Q: What is the target?

A: It is HypB, a hydrogenase accessory protein from Desulfurellales, or possibly one domain of it. The binder is a 68-residue minibinder.

Q: The target sequence is: MKRIVVEKKILEKNDDIANSIRNLLDKNHIFSLNVMSSPGAGKTTLIERIVEALKPEYKIAAIDGDLDTQRDAQRIAALGIEAVQINTSGTCHLDSSMVQKALNDISLDLDLLIIENVGNLVCPASFYLGTHKNAVLISTPEGDDKVKKYPTMFNIADVVLINKMDIAQFVNFNVEKVENEIKELNPNAIIFKISAIKNEGLSEFINWIKKNIELLKHQ

The starting binder is: MRSINYELYKYFLKEYKEKLKEKFPNIDESNEDNFSEDEEITKFQYEFFAKRRPKRAELMKKLEKERQ

In silico complex, binder last:
Amino acid sequence: MKRIVVEKKILEKNDDIANSIRNLLDKNHIFSLNVMSSPGAGKTTLIERIVEALKPEYKIAAIDGDLDTQRDAQRIAALGIEAVQINTSGTCHLDSSMVQKALNDISLDLDLLIIENVGNLVCPASFYLGTHKNAVLISTPEGDDKVKKYPTMFNIADVVLINKMDIAQFVNFNVEKVENEIKELNPNAIIFKISAIKNEGLSEFINWIKKNIELLKHQ
Amino acid sequence: MRSINYELYKYFLKEYKEKLKEKFPNIDESNEDNFSEDEEITKFQYEFFAKRRPKRAELMKKLEKERQ
């Protein structure tokens, strides 16, 4: 009983702050992408490929909610962009107050903000961060059971990326089943089949990001 | 201005929580992290959202028009 009341207050406050973040991003014409995944799906590598492809043309910053170490933020910063790491204090997700604090340390002269959420397919689905689009990353070695195991995550996804396609046949991953299950929950989700480490299959996803950046820049 | 995905989430959230409690009266809703380990709960979640796919699509199109 008391725990339910505390959660309601937390989520209501989270939404208020998230709306303030969204207003700030819209005012400054910054497109924002919330990247969520299971652990080990290749989220940091994916973000590196996005930055490498878009940095020549666009100003990019990243916020990293990784639980383990500063290494993911350091990897992204080594690409020559602003990168801020959030200390989640052991929580399995980012919330809007954490993102708001991180934004205070980032120049708003940006075209793209990438949020690397905590590697968890449950907790992050409940916390709206004010970002424009949700990208959900899964990988073939983790198995093809994630959509039915985590339906709420796939229900909020704008994009689903299936990573490590280069080894799909070696791990018996049924891609068609996964695609069908995603579309059964969320027919508007865009599905990309990629190998981030091999830089394969990413061009359509990168073009999708560019289109969203350009929409906000010209409003 | 809220994202379309967030508006769709909020639209179904009340009904989702009501039917979840109806189906699983003893469920601890404050501990959703553990739902993924219960196949009866995850089956319910999947079927709930899958059955509402047509309404979700209708609402998505309506929200997209309003933003133009």
């Amino acid at each position: 009983m008391k725990r339910i009341v505390v959660e309601k207050k937390i989520l209501e406050k989270n939404d208020d702050i998230a709306n303030s973040i969204r207003n700030l991003l819209d005012k400054n014409h910054i497109f924002s992408l919330n990247v969520m995944s299971s652990p080990g799906a290749g989220k940091t590598t994916l973000i590196e490929r996005i930055v490498e492809a878009l940095k020549p043309e666009y100003k990019i910053a990243a916020i990293d909610g990784d639980l383990d170490t500063q290494r993911d933020a350091q990897r992204i910063a080594a690409l020559g962009i602003e990168a801020v790491q959030i200390n989640t204090s052991g929580t399995c997700h980012l919330d809007s107050s954490m993102v708001q604090k991180a934004l205070n340390d980032i120049s708003l002269d940006l075209d793209l903000l990438i949020i690397e959420n905590v590697g968890n397919l449950v907790c992050p689905a409940s916390f709206y961060l004010g970002t424009h689009k949700n990208a959900v990353l899964i990988s073939t070695p983790e198995g093809d059971d994630k959509v039915k195991k985590y339906p709420t995550m796939f229900n909020i996804a704008d994009v689903v990326l299936i990573n490590k396609m280069d080894i799909a046949q070696f791990v018996n991953f049924n891609v068609e089943k996964v695609e069908n299950e995603i579309k059964e929950l969320n027919p508007n989700a865009i599905i990309f089949k990629i190998s981030a480490i091999k830089n394969e299959g990413l061009s359509e996803f990168i073009n999708w990001i560019k289109k969203n950046i350009e929409l906000l820049k010209h409003q | 201005m809220r994202s379309i995905n967030y508006e769709l989430y909020k639209y179904f959230l009340k009904e989702y929580k009501e039917k979840l409690k109806e189906k699983f009266p003893n469920i601890d809703e404050s501990n959703e992290d553990n739902f993924s380990e219960d196949e009866e709960i995850t089956k319910f979640q999947y079927e709930f959202f899958a059955k509402r796919r047509p309404k979700r699509a209708e609402l998505m199109k309506k929200l997209e028009k309003e933003r133009q």

Where do they meet?

A: The site includes the target's Tyr128 loop, the stretch from Lys148 to Asp158, and the helix end and loop from Glu181 to Asn188. All structures and outcomes here are computed, with no affinity measured.

Q: Does changing the binder's alanine 50 to arginine improve affinity?

A: No, predicted affinity is steady. In the third helix, Ala50 rests against the target's Glu184. Arginine does the same without forming a salt bridge, despite the opposite charges. The starting design remains the current lead.

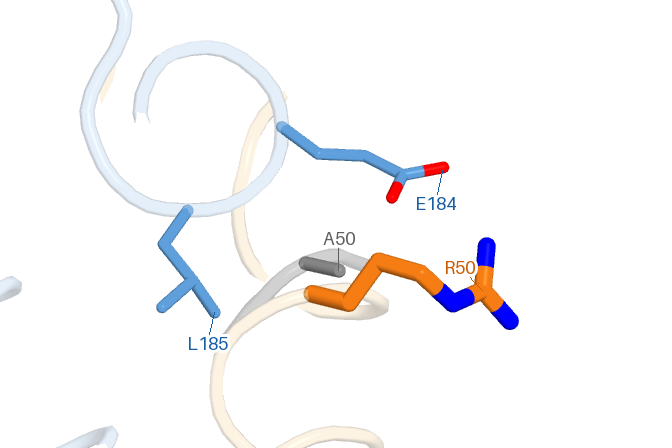
Alanine 50 to arginine near the target's Glu184 and Leu185, with the old side chain gray, the new one orange and target residues blue. Dashes in these pictures mark polar contacts in a single prediction; the text follows the consensus of the predictions, so the two can differ.

Q: Does serine 36 to tryptophan do anything to binding?

A: Yes, it greatly weakens predicted binding. Ser36, in the binder's second helix, fits against the target's Lys149 and Tyr150. The mutant cannot be placed reliably on the target, which suggests there is too little room for the bulky rings.

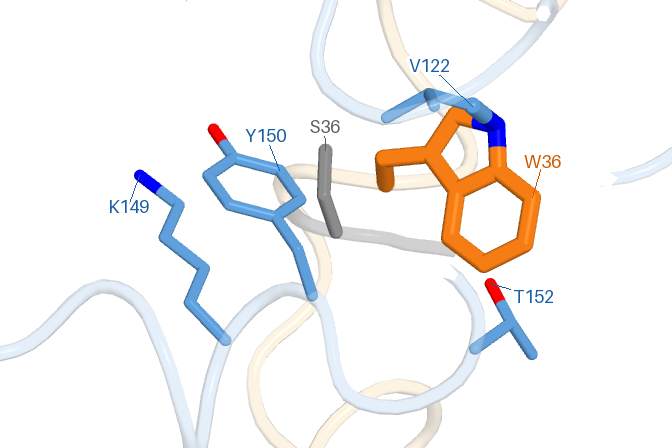
Serine 36 to tryptophan, with the target's Val122, Lys149, Tyr150 and Thr152.

Q: If I introduce alanine 57 to leucine, does binding go down?

A: No, it is predicted to go up. Ala57, in the binder's third helix, has no consistent partner, while leucine reaches the target's Pro187, probably adding useful nonpolar contact. The binder's Asn5 also gains hydrogen bonds to the target's Asn188 and Ala157 backbone. This mutant becomes the current lead.

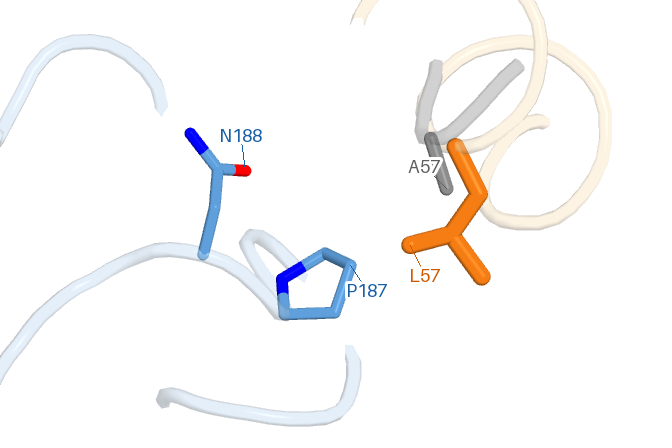
Alanine 57 to leucine beside the target's Pro187 and Asn188.

Q: Is the aspartate 33 to glutamate mutant a stronger binder?

A: Yes, it is modelled as stronger. In the binder's second helix, Asp33 hydrogen-bonds to the target's Asn120. Glutamate keeps that bond and also touches the target's Cys123, so the extra methylene seems to supply reach while preserving the chemistry. The edit joins Leu57 in the current lead.

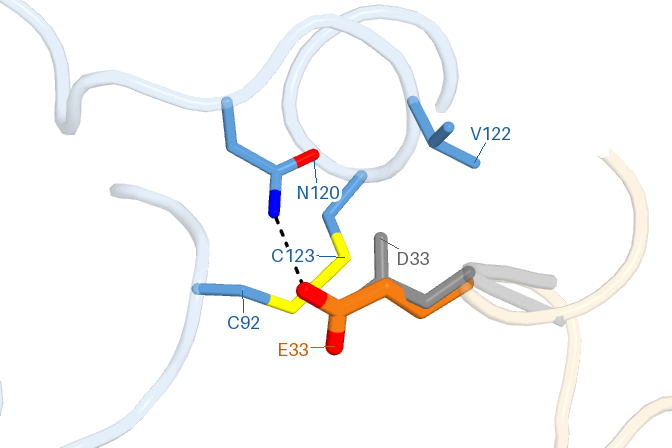
Aspartate 33 to glutamate among the target's Cys92, Asn120, Val122 and Cys123.

Q: Can tyrosine 46 to arginine improve affinity?

A: No, predicted affinity drops sharply. From the binder's third helix, Tyr46 lies against the target's Lys148, Pro151, Glu184 and Leu185, and hydrogen-bonds to Glu184. With arginine, no dependable complex emerges. A flexible, charged chain is probably a poor substitute for the ring, even with glutamate nearby.

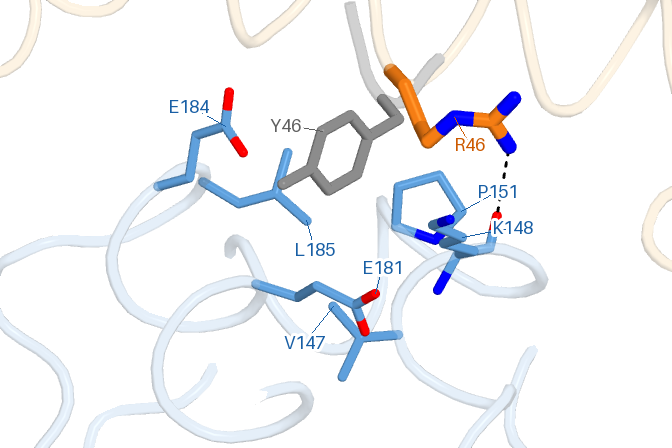
Tyrosine 46 to arginine, with the target's Lys148, Pro151, Glu181, Glu184 and Leu185.

Q: Does leucine 8 to glutamate affect binding at all?

A: Yes, predicted binding is much weaker. Neither residue at this position in the binder's first helix touches the target consistently, and the small shifts elsewhere do not explain the loss. Leucine may support the binder's own fold in a way a charged group cannot.

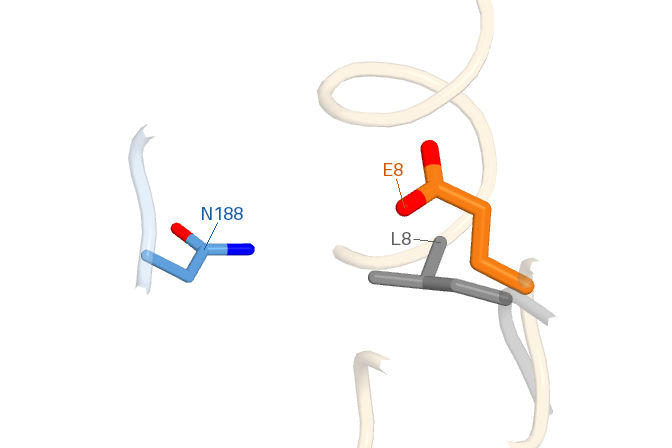
Leucine 8 to glutamate, shown with the target's Asn188.

Q: With glutamine 45 to glutamate, does binding go down?

A: No, it holds steady in the prediction. Gln45, in the binder's third helix, leans on the target's Pro151. Glutamate keeps this contact and hydrogen-bonds to the target's Thr152, but the binder's Tyr46 loses its bond to the target's Glu184. Gains and losses may cancel, and the current lead keeps glutamine.

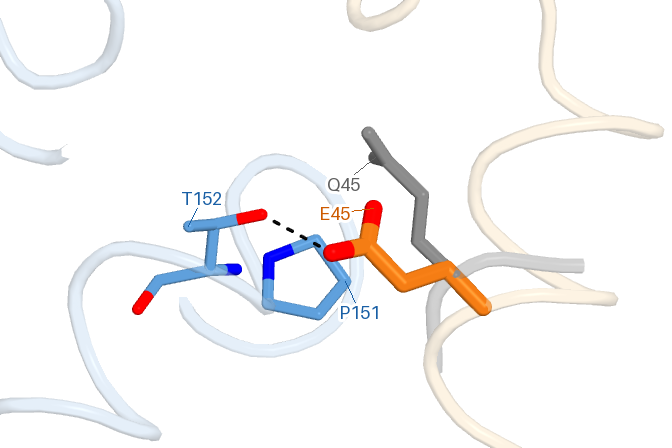
Glutamine 45 to glutamate beside the target's Pro151 and Thr152.

Q: Is the glutamine 45 to isoleucine mutant stronger?

A: No, it is expected to bind about as well. Isoleucine meets the target's Pro151 just as glutamine does, so a nonpolar side chain appears to offer no advantage here. The current lead is unchanged.

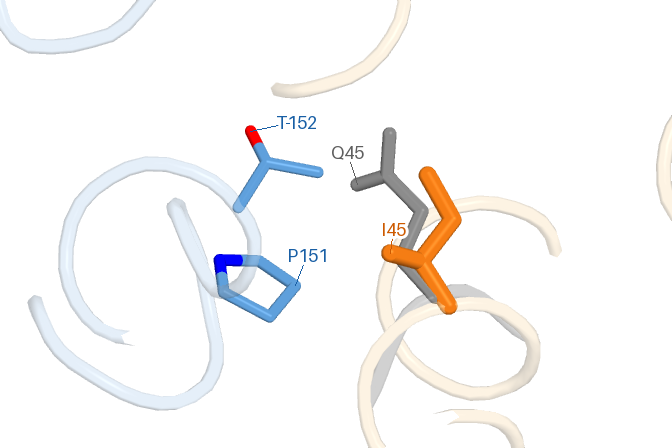
Glutamine 45 to isoleucine next to the target's Pro151 and Thr152.

Q: Does threonine 42 to isoleucine improve affinity?

A: No, computed affinity drops. Both residues sit against the target's Lys149 from the binder's third helix, so the contacts leave the drop unexplained. A smaller, polar side chain may simply suit this charged neighbor better.

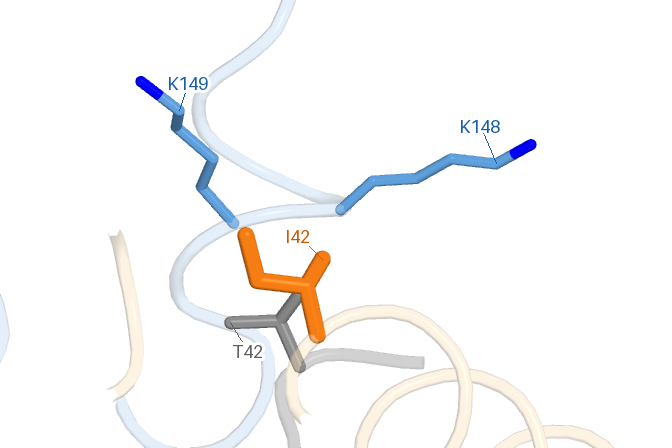
Threonine 42 to isoleucine by the target's Lys148 and Lys149.

Q: Does arginine 56 to threonine do anything to binding?

A: Yes, it weakens modelled binding. Arg56 extends from the binder's third helix to hydrogen-bond with the target's Asn186 and with both the backbone and side chain of Asn155. Threonine keeps none of this, presumably because it is too short. The binder's Arg53 also loses its bond to the target's Lys183 backbone.

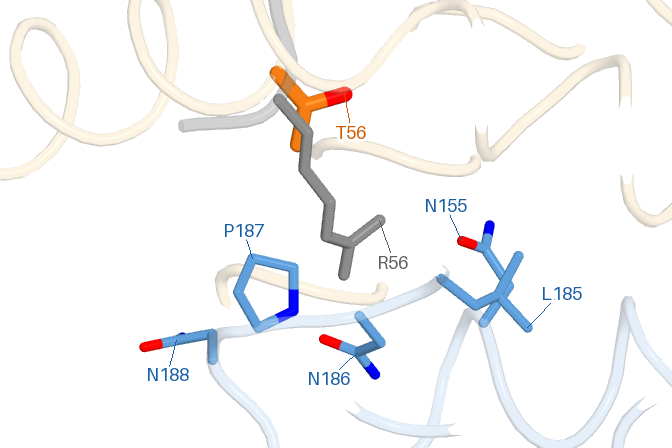
Arginine 56 to threonine, with the target's Asn155 and Leu185 through Asn188.

Q: If I introduce glutamine 45 to alanine, does binding go down?

A: No, predicted binding holds steady, although alanine only grazes the target's Pro151. With glutamate and isoleucine also neutral, this side chain seems to contribute little. Glutamine stays in the current lead.

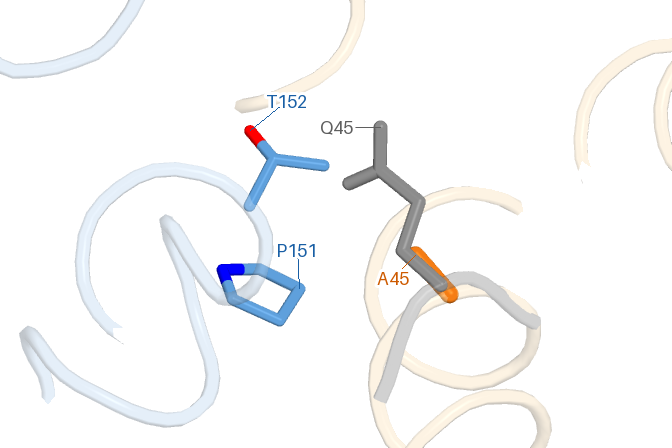
Glutamine 45 to alanine near the target's Pro151 and Thr152.

Q: Is the serine 3 to proline mutant a stronger binder?

A: Yes, it is predicted to be stronger. In the current lead's N-terminal loop, Ser3 only brushes the target's Arg22, His132 and Asp158. Proline settles against the target's Tyr128 and His132, and the binder's Arg2 gains a salt bridge to the target's Asp15. Proline often pairs well with aromatic rings and may also stiffen the loop. The edit is carried forward.

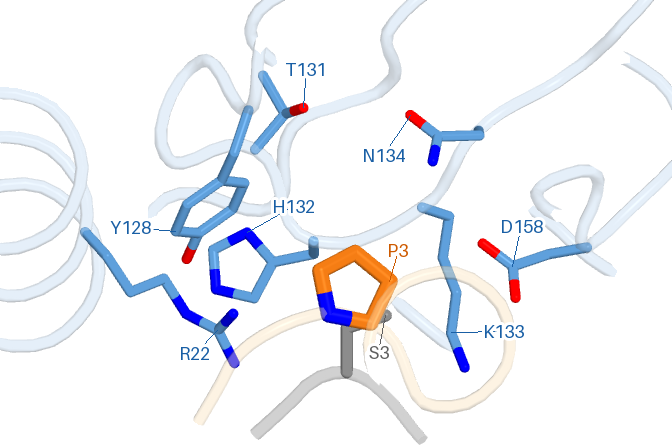
Serine 3 to proline, with the target's Arg22, Tyr128, His132, Lys133 and Asp158.

Q: Does tyrosine 6 to glutamine improve affinity?

A: Yes, predicted affinity improves. Tyr6, in the binder's first helix, contacts the target's Tyr128 and Ile156 and hydrogen-bonds to its Ser126 backbone. Glutamine keeps the packing but bonds to the target's Asn134 instead. The binder's Met1 also gains a backbone hydrogen bond to Tyr128, so the slimmer side chain may let the terminus sit better. This mutant is now the current lead.

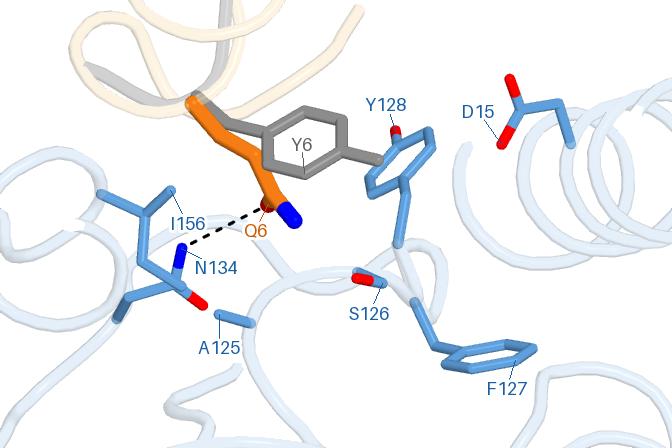
Tyrosine 6 to glutamine, with the target's Ser126, Tyr128, Asn134 and Ile156.

Q: Does arginine 2 to leucine change binding at all?

A: Not really, it is neutral in the prediction. In the binder's N-terminal loop, leucine keeps arginine's contact with the target's Tyr128 but gives up the salt bridge to its Asp15. That pairing appears dispensable, though the current lead retains arginine.

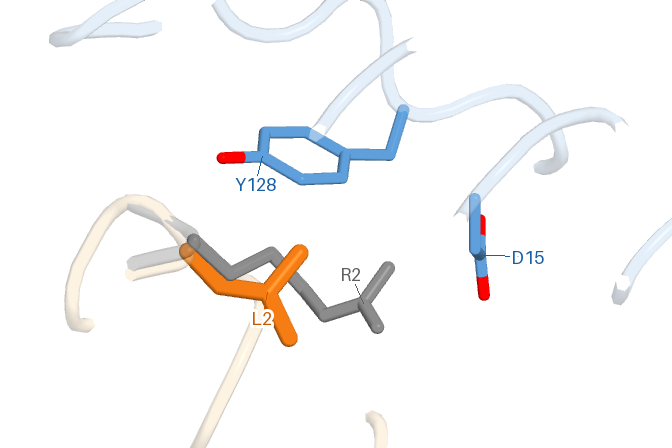
Arginine 2 to leucine beside the target's Asp15 and Tyr128.

Q: If I introduce asparagine 5 to phenylalanine, does binding go down?

A: Yes, predicted binding drops steeply. Asn5, in the binder's first helix, touches the target's Ile156 and hydrogen-bonds to its Asp158 and Ala157 backbone. Phenylalanine contacts the target's Asn134 and Ile156 but cannot make those bonds. The binder's Met1 also loses its backbone bonds to the target's Arg22 and Tyr128, suggesting that the ring unsettles the terminus.

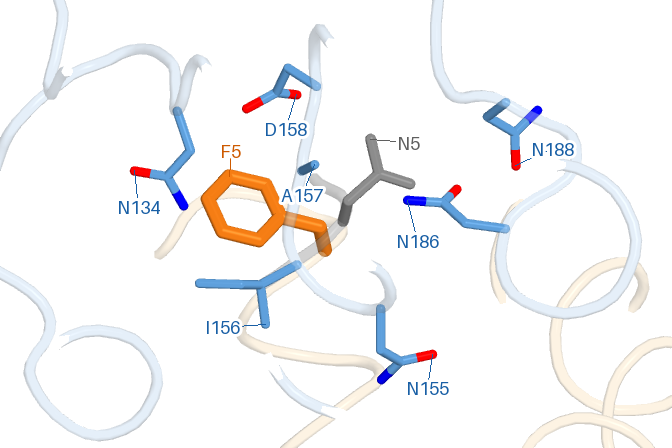
Asparagine 5 to phenylalanine, with the target's Asn134, Ile156, Ala157 and Asp158.

Q: Which design is best overall?

A: The one combining alanine 57 to leucine, aspartate 33 to glutamate, serine 3 to proline and tyrosine 6 to glutamine. It is predicted to bind far better than the start, with a confidently modelled interface.

Its sequence is: MRPINQELYKYFLKEYKEKLKEKFPNIDESNEENFSEDEEITKFQYEFFAKRRPKRLELMKKLEKERQ

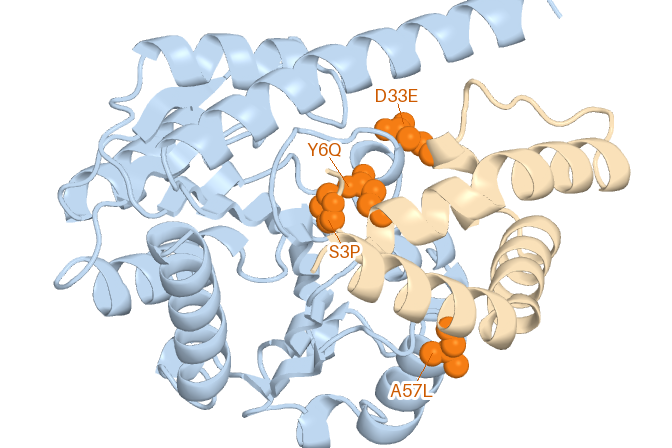
The final complex, with the target pale blue, the binder pale orange and side chains that differ from the start as orange spheres.

Q: What does this target want from a binder?

A: The predictions favor three anchors on the binder: the aromatic Tyr46 against the target's Pro151, Glu184 and Leu185, the long hydrogen-bond donor Arg56 reaching its Asn155 and Asn186, and the small, polar Asn5 at its Ala157 and Asp158. Around these, they favor proline at binder position 3 and glutamine at 6 by the target's Tyr128, glutamate at 33 reaching its Asn120 and Cys123, and leucine at 57 on its Pro187.

Binder position 45 tolerates varied chemistry, while leucine at 2 and arginine at 50 make little predicted difference. The predictions argue against bulky rings at 5 or 36, arginine at 46, a short side chain at 56, isoleucine at 42, and glutamate in place of the binder's Leu8, even though that leucine makes no lasting contact with the target.